# Reshaping a minibinder against a putative shikimate kinase

We start with an 88-residue minibinder that lays its first and third helices against a putative shikimate kinase from Myxococcaceae.

Here is the target: MGAQTVVIAGHRAAGKTRLLPLVSKLLGRPGLDLDAELERRHGRPLRTWVAESPTTFRTAERETLGLLPQGSVVAVGGGFLSHHPEALAGHFTLVVPVTFDTYRERLMADTTRPRLRTDVSLEEELHSLFHEREAMHARVPTISLADFLRGCLAQEPD

And here is our starting binder: MPKTYKELFQILIELVEVLILQMEDADPDPEEIAKLIEQLYELKDEISDPRKNTDKKSRKTARTKFNKALRSLADAADMVIKILKKFN

The predicted pose of the binder on its target:
Amino acid sequence: MGAQTVVIAGHRAAGKTRLLPLVSKLLGRPGLDLDAELERRHGRPLRTWVAESPTTFRTAERETLGLLPQGSVVAVGGGFLSHHPEALAGHFTLVVPVTFDTYRERLMADTTRPRLRTDVSLEEELHSLFHEREAMHARVPTISLADFLRGCLAQEPD
Amino acid sequence: MPKTYKELFQILIELVEVLILQMEDADPDPEEIAKLIEQLYELKDEISDPRKNTDKKSRKTARTKFNKALRSLADAADMVIKILKKFN
Repeated sequence: MGAQTVVIAGHRAAGKTRLLPLVSKLLGRPGLDLDAELERRHGRPLRTWVAESPTTFRTAERETLGLLPQGSVVAVGGGFLSHHPEALAGHFTLVVPVTFDTYRERLMADTTRPRLRTDVSLEEELHSLFHEREAMHARVPTISLADFLRGCLAQEPD
Repeated sequence: MPKTYKELFQILIELVEVLILQMEDADPDPEEIAKLIEQLYELKDEISDPRKNTDKKSRKTARTKFNKALRSLADAADMVIKILKKFN
């Protein structure tokens, strides 16, 4: 148990949005989408913000997690883990896995996502982004869904 | 956690559905993936059995059955993670 924030992280299109309400219901805690919070608090679409002012976006991303109620369940964007590993200290960080093939299929079909590397094709951007971030994710202390579920068992008294 | 055990079992069913979708999206052609998908559907059916998850049972019995289902789900999630890493 505990009032520790649970961060749901991982690549865009990994399924964080589907998982968020289930973890929220299981813990009896509010579920928040950090990207939606950023848009609401700053009154600008993330698509244009990331493209026009990426440094200010990343700063706001990091800072806004710290403003959310302690003990919430928070889904974060696909870049959060790689850009802000230090901001995860003191939280449970649950990583949702996805294969590159699934990631690619979902994101090639999604025309609304912001481009992060406009000097290469979309497919090349997705390939390099996925594998670079996978390497970075391996260096961040995280738990799997399996570990999270086992932790729920370990915290039951009686 | 103010939920009834009926509600908690429903959450576990939905979590199994998340795992099934992850496996089906990972291309079910390899026999190992297809076998895990079958095992996940079997787990879903087991958790959905009303004789095992009714709120009319004693709270201790319902807690024991919930913990067993939660452990089975955690083991299933481990298998999903292992397979997704293998094909990544």

Helix 1 of the binder runs along the target's Arg18, Leu22, Lys25 and Leu26. Helix 3 covers target Leu149 and Leu153 and offers two aspartates to target Arg150. Near one end of that helix lies the target's acidic tail, Glu156 to Asp158, and near the other, its loop around Thr99.

Every structure we discuss is generated by a model, and every effect on binding is predicted from those structures rather than measured. Mutations always belong to the binder, and each variant is made from the running best, initially our starting design.

## Variant 1

The predicted affinity conferred by Arg63→Gln/Leu73→Ile trails that of the running best. Binder Arg63 forms a salt bridge with target Asp158 and a hydrogen bond to the Pro157 backbone, whereas the shorter, neutral glutamine only brushes the tail. Isoleucine also loosens contact with target Leu149, so either mutation could be responsible.

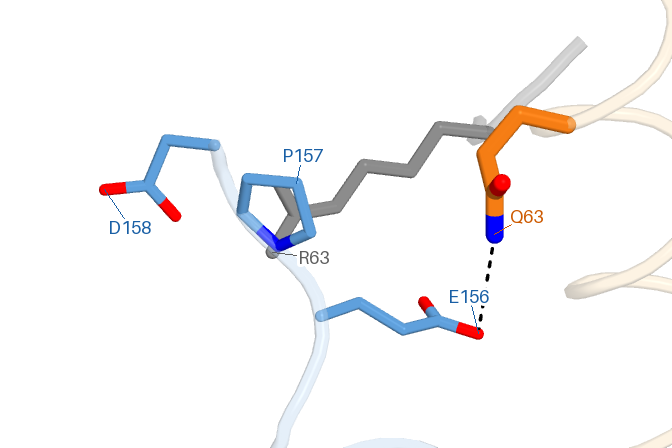
Arg63→Gln beside target Glu156, Pro157 and Asp158, with the old side chain gray, the new one orange and target residues blue. Each close-up shows one of several predicted models, with close polar atoms joined by dashes; the description keeps to bonds found in a majority of the models.

## Variant 2

The binder with Ala26→Glu/Arg63→Lys/Leu70→Phe is predicted to be a far weaker hit than the running best. Binder Leu70 normally nestles against target Leu149, Cys152 and Leu153, while Arg63 holds the tail and Ala26 grazes target Thr102. The variant cannot be placed reliably, leaving us no new contacts to explain the drop.

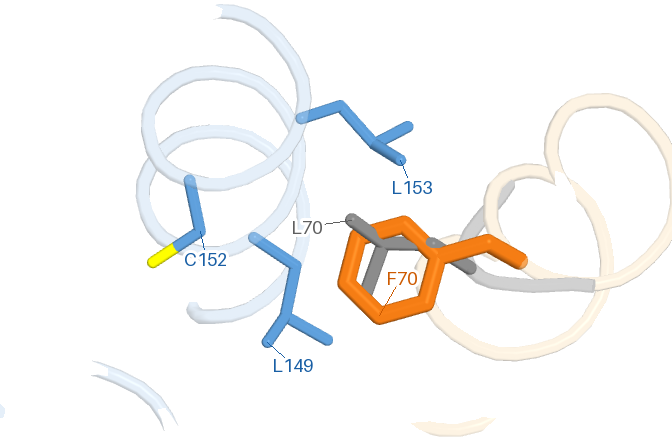
Leu70→Phe with target Leu149, Cys152 and Leu153.

## Variant 3

For Met1→Ile/Leu70→Phe/Asp75→Tyr, the computed call is greatly weakened binding. Again, no dependable arrangement emerges. Binder Met1 has no lasting contact to lose, but tyrosine cannot reproduce Asp75's salt bridge to target Arg150. Two new aromatic rings may also crowd this face of helix 3.

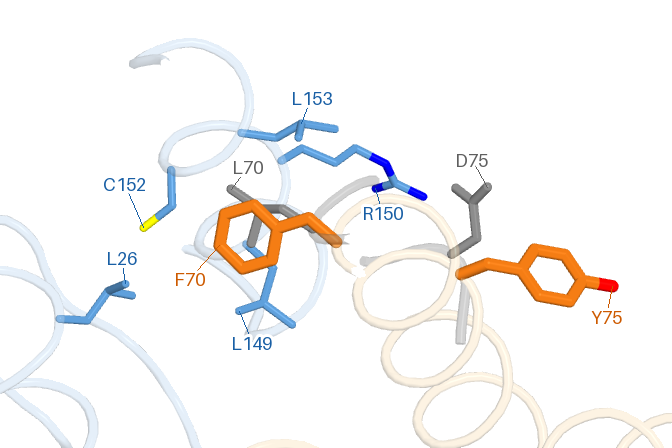
Leu70→Phe/Asp75→Tyr with target Leu26, Leu149, Arg150, Cys152 and Leu153.

## Variant 4

When Glu14→Gln/Glu17→Asp/Leu84→Asn is introduced into the running best, predicted binding declines. Binder Gln14 still rests on target Leu22, and Asp17 gives up only a faint touch on target Arg18. Asn84 actually adds contacts, including a hydrogen bond to the target's Thr99 backbone, although binder Arg63 loses its salt bridge. Perhaps pulling a polar amide out of water costs more than that new bond returns.

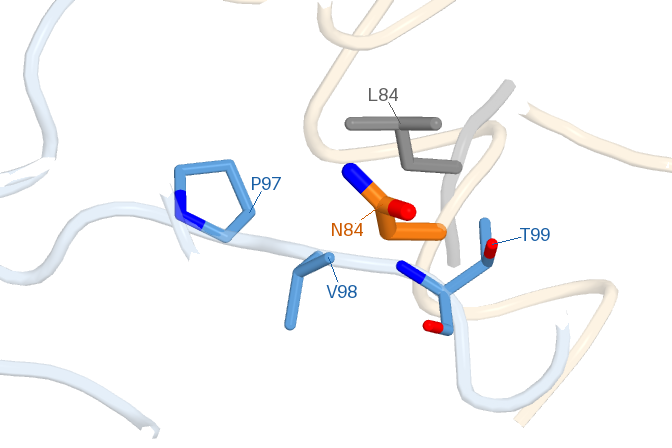
Leu84→Asn with target Pro97, Val98 and Thr99.

## Variant 5

The Leu8→Phe/Phe66→Val/Asn67→Asp variant, as modelled, probably binds much less strongly. Beforehand, binder Leu8 and Phe66 skim target Leu26, and Asn67 lies against target Leu153. Afterward, the binder's placement is uncertain. An aspartate near the acidic tail might be repelled, but we cannot separate that from the two changes in size.

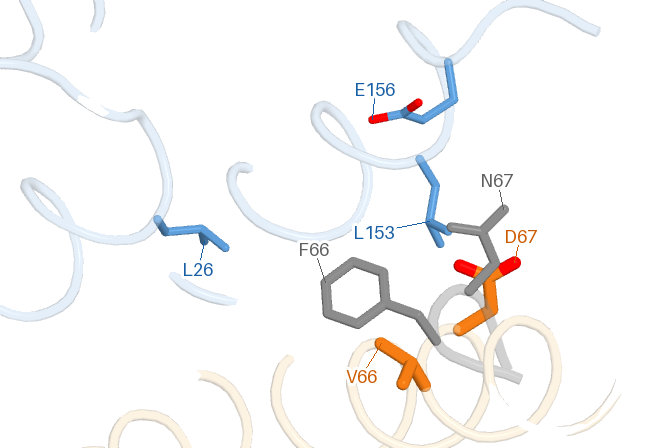
Phe66→Val/Asn67→Asp laid onto the earlier design's pose, with target Leu26, Leu153 and Glu156.

## Variant 6

One would expect the Glu14→Ile/Leu84→Phe variant to bind far more weakly than the running best. The original glutamate leans on target Leu22, and the leucine on target Pro97 and Thr99. A branched isoleucine or a bulky ring might fit those spots poorly, though without a trustworthy complex that remains conjecture.

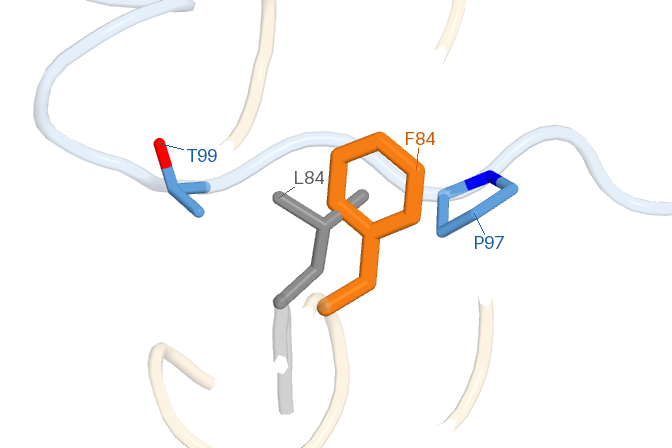
Leu84→Phe with target Pro97 and Thr99.

## Variant 7

The predicted affinity conferred by Leu15→Phe/Asp78→Ser roughly equals that of the running best. Binder Phe15 reaches beyond target Leu22 into a hydrophobic patch that includes Leu19, Leu26 and Leu149. Meanwhile, serine replaces a salt bridge to target Arg150 with a hydrogen bond. A gain and a loss may cancel, or both may matter little. We keep neither mutation.

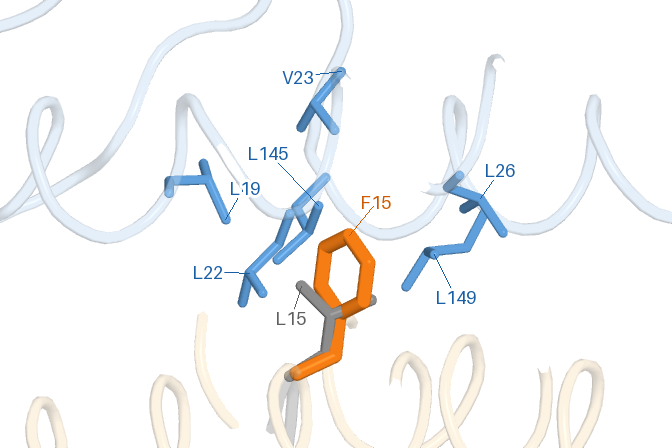
Leu15→Phe with target Leu19, Leu22, Val23, Leu26, Leu145 and Leu149.

## Variant 8

The binder with Arg63→Asn/Asp78→Tyr is computed to be a much weaker hit. Asparagine retains only a glancing contact with target Pro157, and tyrosine hardly meets target Ala146. The salt bridges to target Asp158 and Arg150 both disappear, so helix 3 plausibly suffers from being loosened in two places at once.

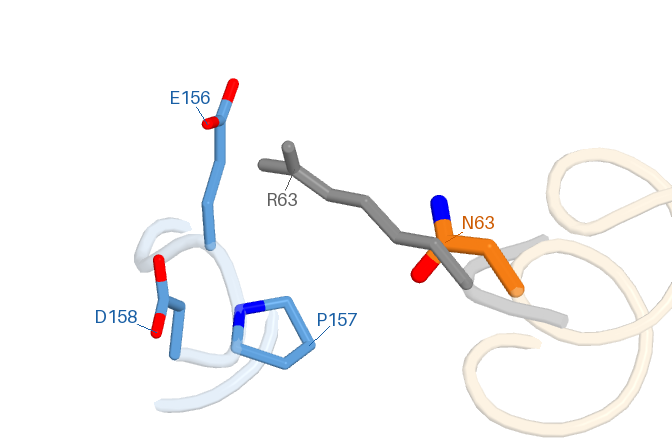
Arg63→Asn with target Glu156, Pro157 and Asp158.

## Variant 9

For Met1→Leu/Glu14→Ile/Arg63→Trp, the prediction is sharply weakened binding. No convincing complex forms in the model. Tryptophan lacks the charge that suits binder Arg63 to the acidic tail, but isoleucine, replacing the glutamate beside target Leu22, also appears in variant 6. Both are suspects.

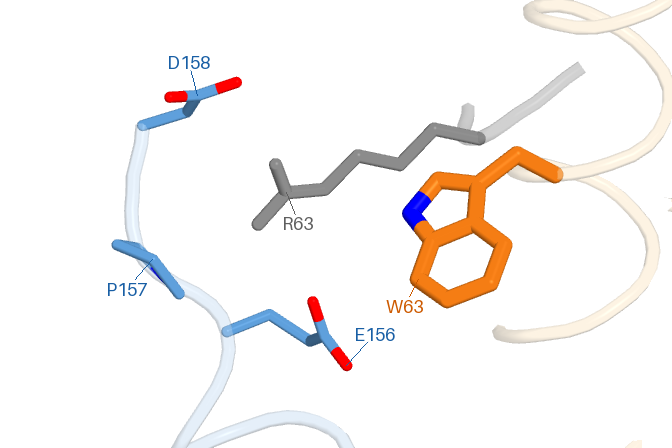
Arg63→Trp laid onto the earlier design's pose, with target Glu156, Pro157 and Asp158.

## Variant 10

When Lys3→Ser/Asp78→Ala is introduced, predicted binding holds about steady. Binder position 3 lets go of target Lys25, and neighboring Pro2 takes over. Alanine gives up the salt bridge to target Arg150, and binder Arg63 loses its bridge to target Asp158. Apparently neither pairing is essential. The starting design remains our running best.

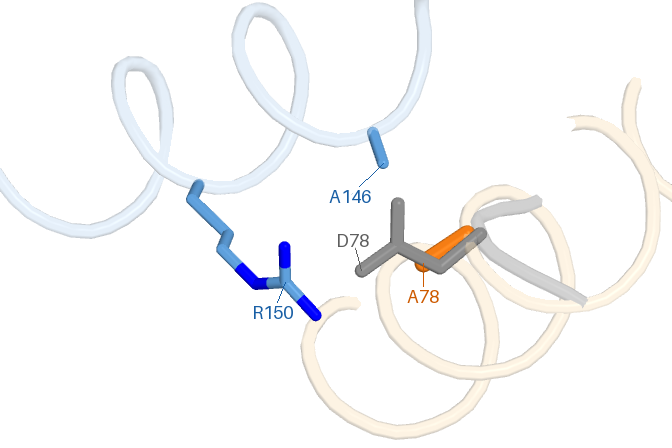
Asp78→Ala with target Ala146 and Arg150.

## Variant 11

The Met1→Asn/Leu8→Lys/Ala74→Ile variant is predicted to bind about as strongly as the running best. Isoleucine keeps alanine's contacts with target Leu149 and Arg150 and adds Leu153, while the other two new residues touch the target only lightly. Contacts lost at binder Lys3, Gln22 and Arg63 may offset the extra packing. Nothing is carried forward.

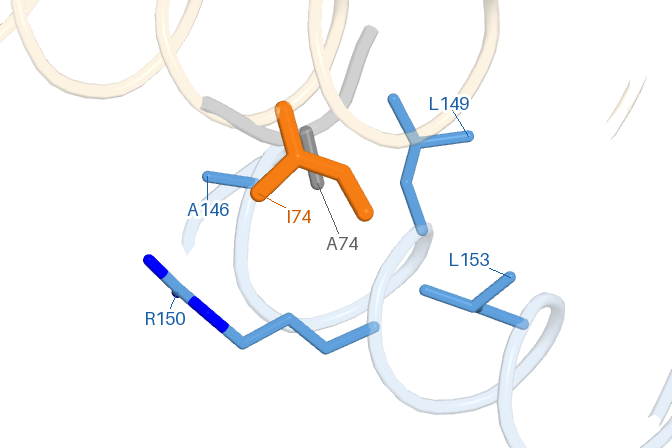
Ala74→Ile with target Ala146, Leu149, Arg150 and Leu153.

## Variant 12

One would expect the Met1→Asn/Asn67→Lys variant to bind more tightly than the running best. Binder Lys67 keeps the contact with target Leu153, extends to Glu156 and forms a salt bridge with Asp158. Binder Arg63 trades its own bridge for a hydrogen bond to that residue's backbone.

Position 1 has no stable contact before or after, so the likelier explanation is a long, positive side chain meeting an acidic tail, although lysine is not tested alone. Both mutations enter the running best.

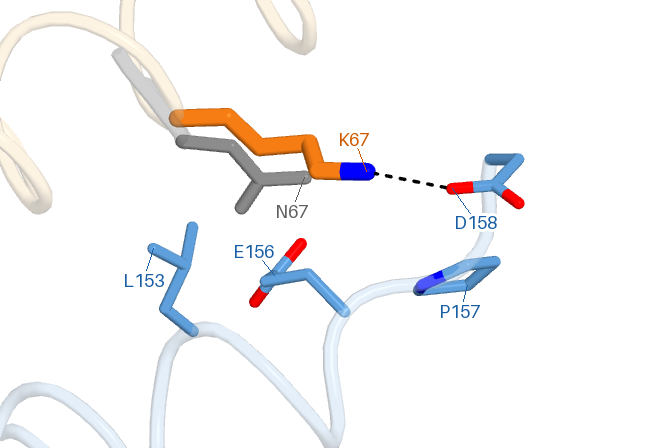
Asn67→Lys with target Leu153, Glu156, Pro157 and Asp158.

## Variant 13

The predicted affinity conferred by Glu14→Asn/Arg71→Pro falls far behind that of the running best. Binder position 14 loses target Leu22, position 71 loses target Leu153, and the whole binder sits differently. Proline cannot donate the backbone hydrogen bond a helix relies on, so it may distort helix 3; the asparagine could contribute too.

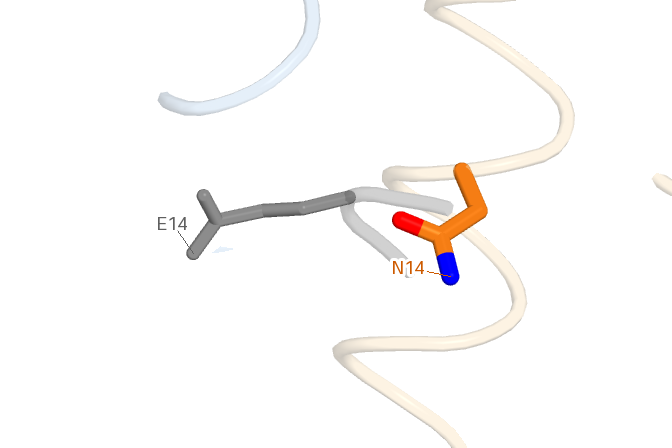
Glu14→Asn, with the old binder laid onto the new pose and no target residue near enough to draw.

## Variant 14

The binder with Phe66→Tyr/Lys82→Ala/Phe87→Leu is predicted to be a stronger hit than the running best. Tyrosine stays against target Glu156, where its hydroxyl may suit the polar surroundings. Leucine settles onto target Thr99, which phenylalanine only grazes, and position 82 remains out of steady contact.

Elsewhere, binder Lys67 gains a hydrogen bond to the target's Pro157 backbone, while binder Asp25 loses its packing against target Thr102. We cannot single out one mutation, and all three go forward.

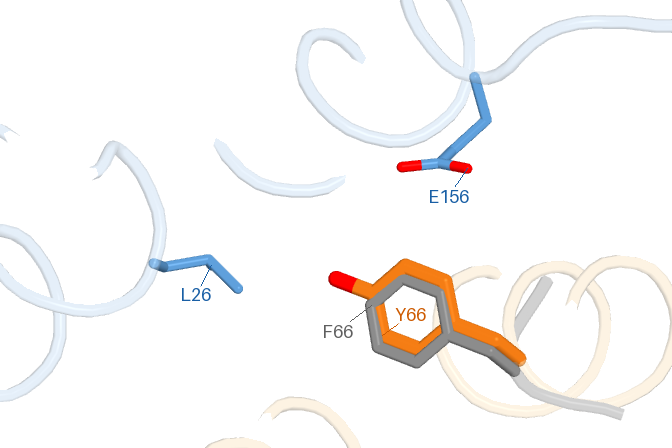
Phe66→Tyr with target Leu26 and Glu156.

## Variant 15

For Gln22→Lys/Asp78→Glu/Leu84→Ile, the computed call is essentially unchanged binding. Where glutamine makes only light contact, lysine hydrogen-bonds to the backbones of target Ala14 and Pro97. Glutamate preserves the bridge to target Arg150, and isoleucine spreads from target Pro97 to Val98 and Thr99. Some packing on target Ala146 and Arg18 is lost, perhaps balancing those gains. The running best stays.

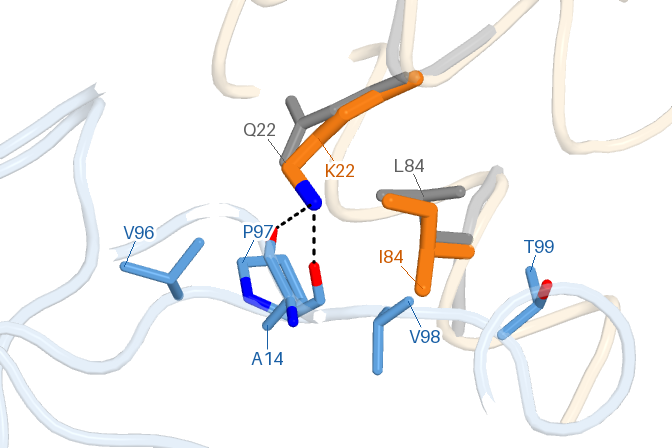
Gln22→Lys/Leu84→Ile with target Ala14, Val96, Pro97, Val98 and Thr99.

## Variant 16

When Lys3→Leu/Val18→Ile/Leu84→Ile is introduced, modelled binding stays about level. Binder Leu3 still touches target Lys25 but lacks lysine's hydrogen bond. Ile18 keeps valine's contact with target Arg18, and Ile84 again covers more of the target loop. These last two swaps preserve hydrophobic character, which may be why they are tolerated. None is retained.

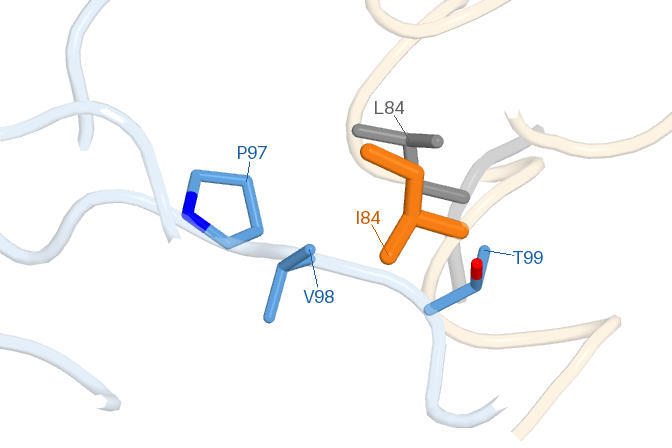
Leu84→Ile with target Pro97, Val98 and Thr99.

## Variant 17

The Leu8→Arg/Gln22→Lys/Leu84→Ile variant, by prediction, probably binds about as strongly as the running best. Arginine exchanges a faint contact with target Leu26 for a salt bridge to Glu156. Binder Lys22 and Ile84 repeat their contacts from variant 15, while binder Leu21 slips off target Arg18. The added bonds bring no evident advantage, so we keep the running best.

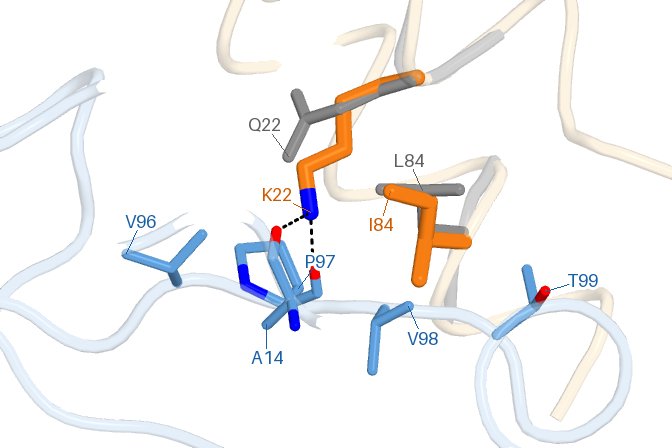
Gln22→Lys/Leu84→Ile beside target Ala14 and Val96 through Thr99.

## Variant 18

One would expect the Leu70→Phe/Arg71→Thr variant to bind more weakly than the running best. Phenylalanine keeps leucine's partners and adds target Leu26, but threonine scarcely reaches target Leu153, where arginine rests. Binder Arg63 and Lys67 also lose contacts with target Pro157. The ring may nudge helix 3 out of position, which would fit variants 2 and 3, though it always arrives with other mutations.

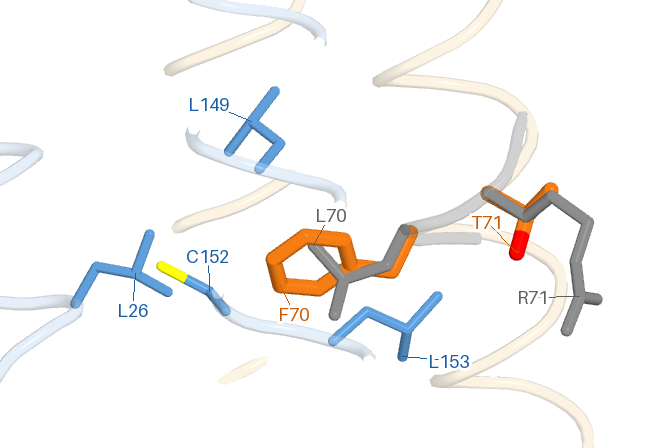
Leu70→Phe/Arg71→Thr with target Leu26, Leu149, Cys152 and Leu153.

## What this target wants

Our best design overall is variant 14. It carries Met1→Asn/Phe66→Tyr/Asn67→Lys/Lys82→Ala/Phe87→Leu, has a confidently modelled interface, and is predicted to bind better than the start.

Here is its sequence: NPKTYKELFQILIELVEVLILQMEDADPDPEEIAKLIEQLYELKDEISDPRKNTDKKSRKTARTKYKKALRSLADAADMVIAILKKLN

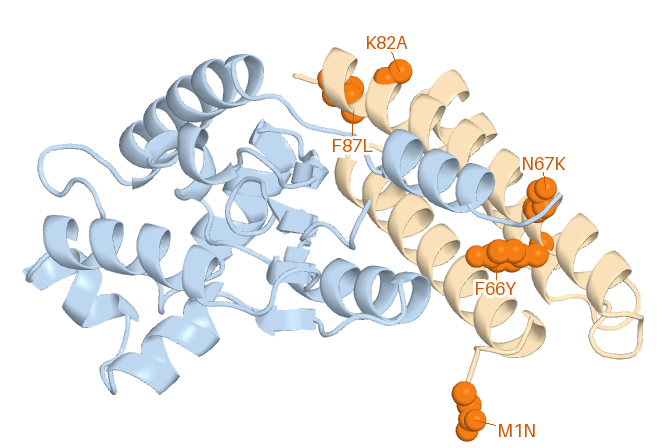
The whole final complex, with the target pale blue, the binder pale orange and side chains that differ from the start as orange spheres.

The predictions favor a hydrophobic center of moderate bulk. Binder Leu70, Leu73, Ala74 and Ala77 cover the target helix from Leu145 to Leu153, while binder Ile11, Glu14 and Leu15 meet the helix around target Leu22. There seems to be room for phenylalanine at binder position 15 and isoleucine at 74, though neither comes with a net gain.

Around that center, they favor complementary charge. Long, positive side chains at binder positions 63 and 67 face the acidic tail, with Tyr66 alongside; in the final model, they hold it through packing and backbone hydrogen bonds. Binder Asp25 pairs with target Arg106, and Asp75 and Asp78 with target Arg150, although position 78 also tolerates serine, alanine and glutamate. At the target loop around Thr99, aliphatic residues fare well: leucine or isoleucine at binder position 84, and leucine at 87.

The cautions are less certain, because every one comes from combined mutations. In the binder, the predictions favor keeping Glu14, Arg63 and Arg71, and avoiding phenylalanine at 70, aspartate at 67, tyrosine at 75 or 78, asparagine or phenylalanine at 84, and proline within helix 3.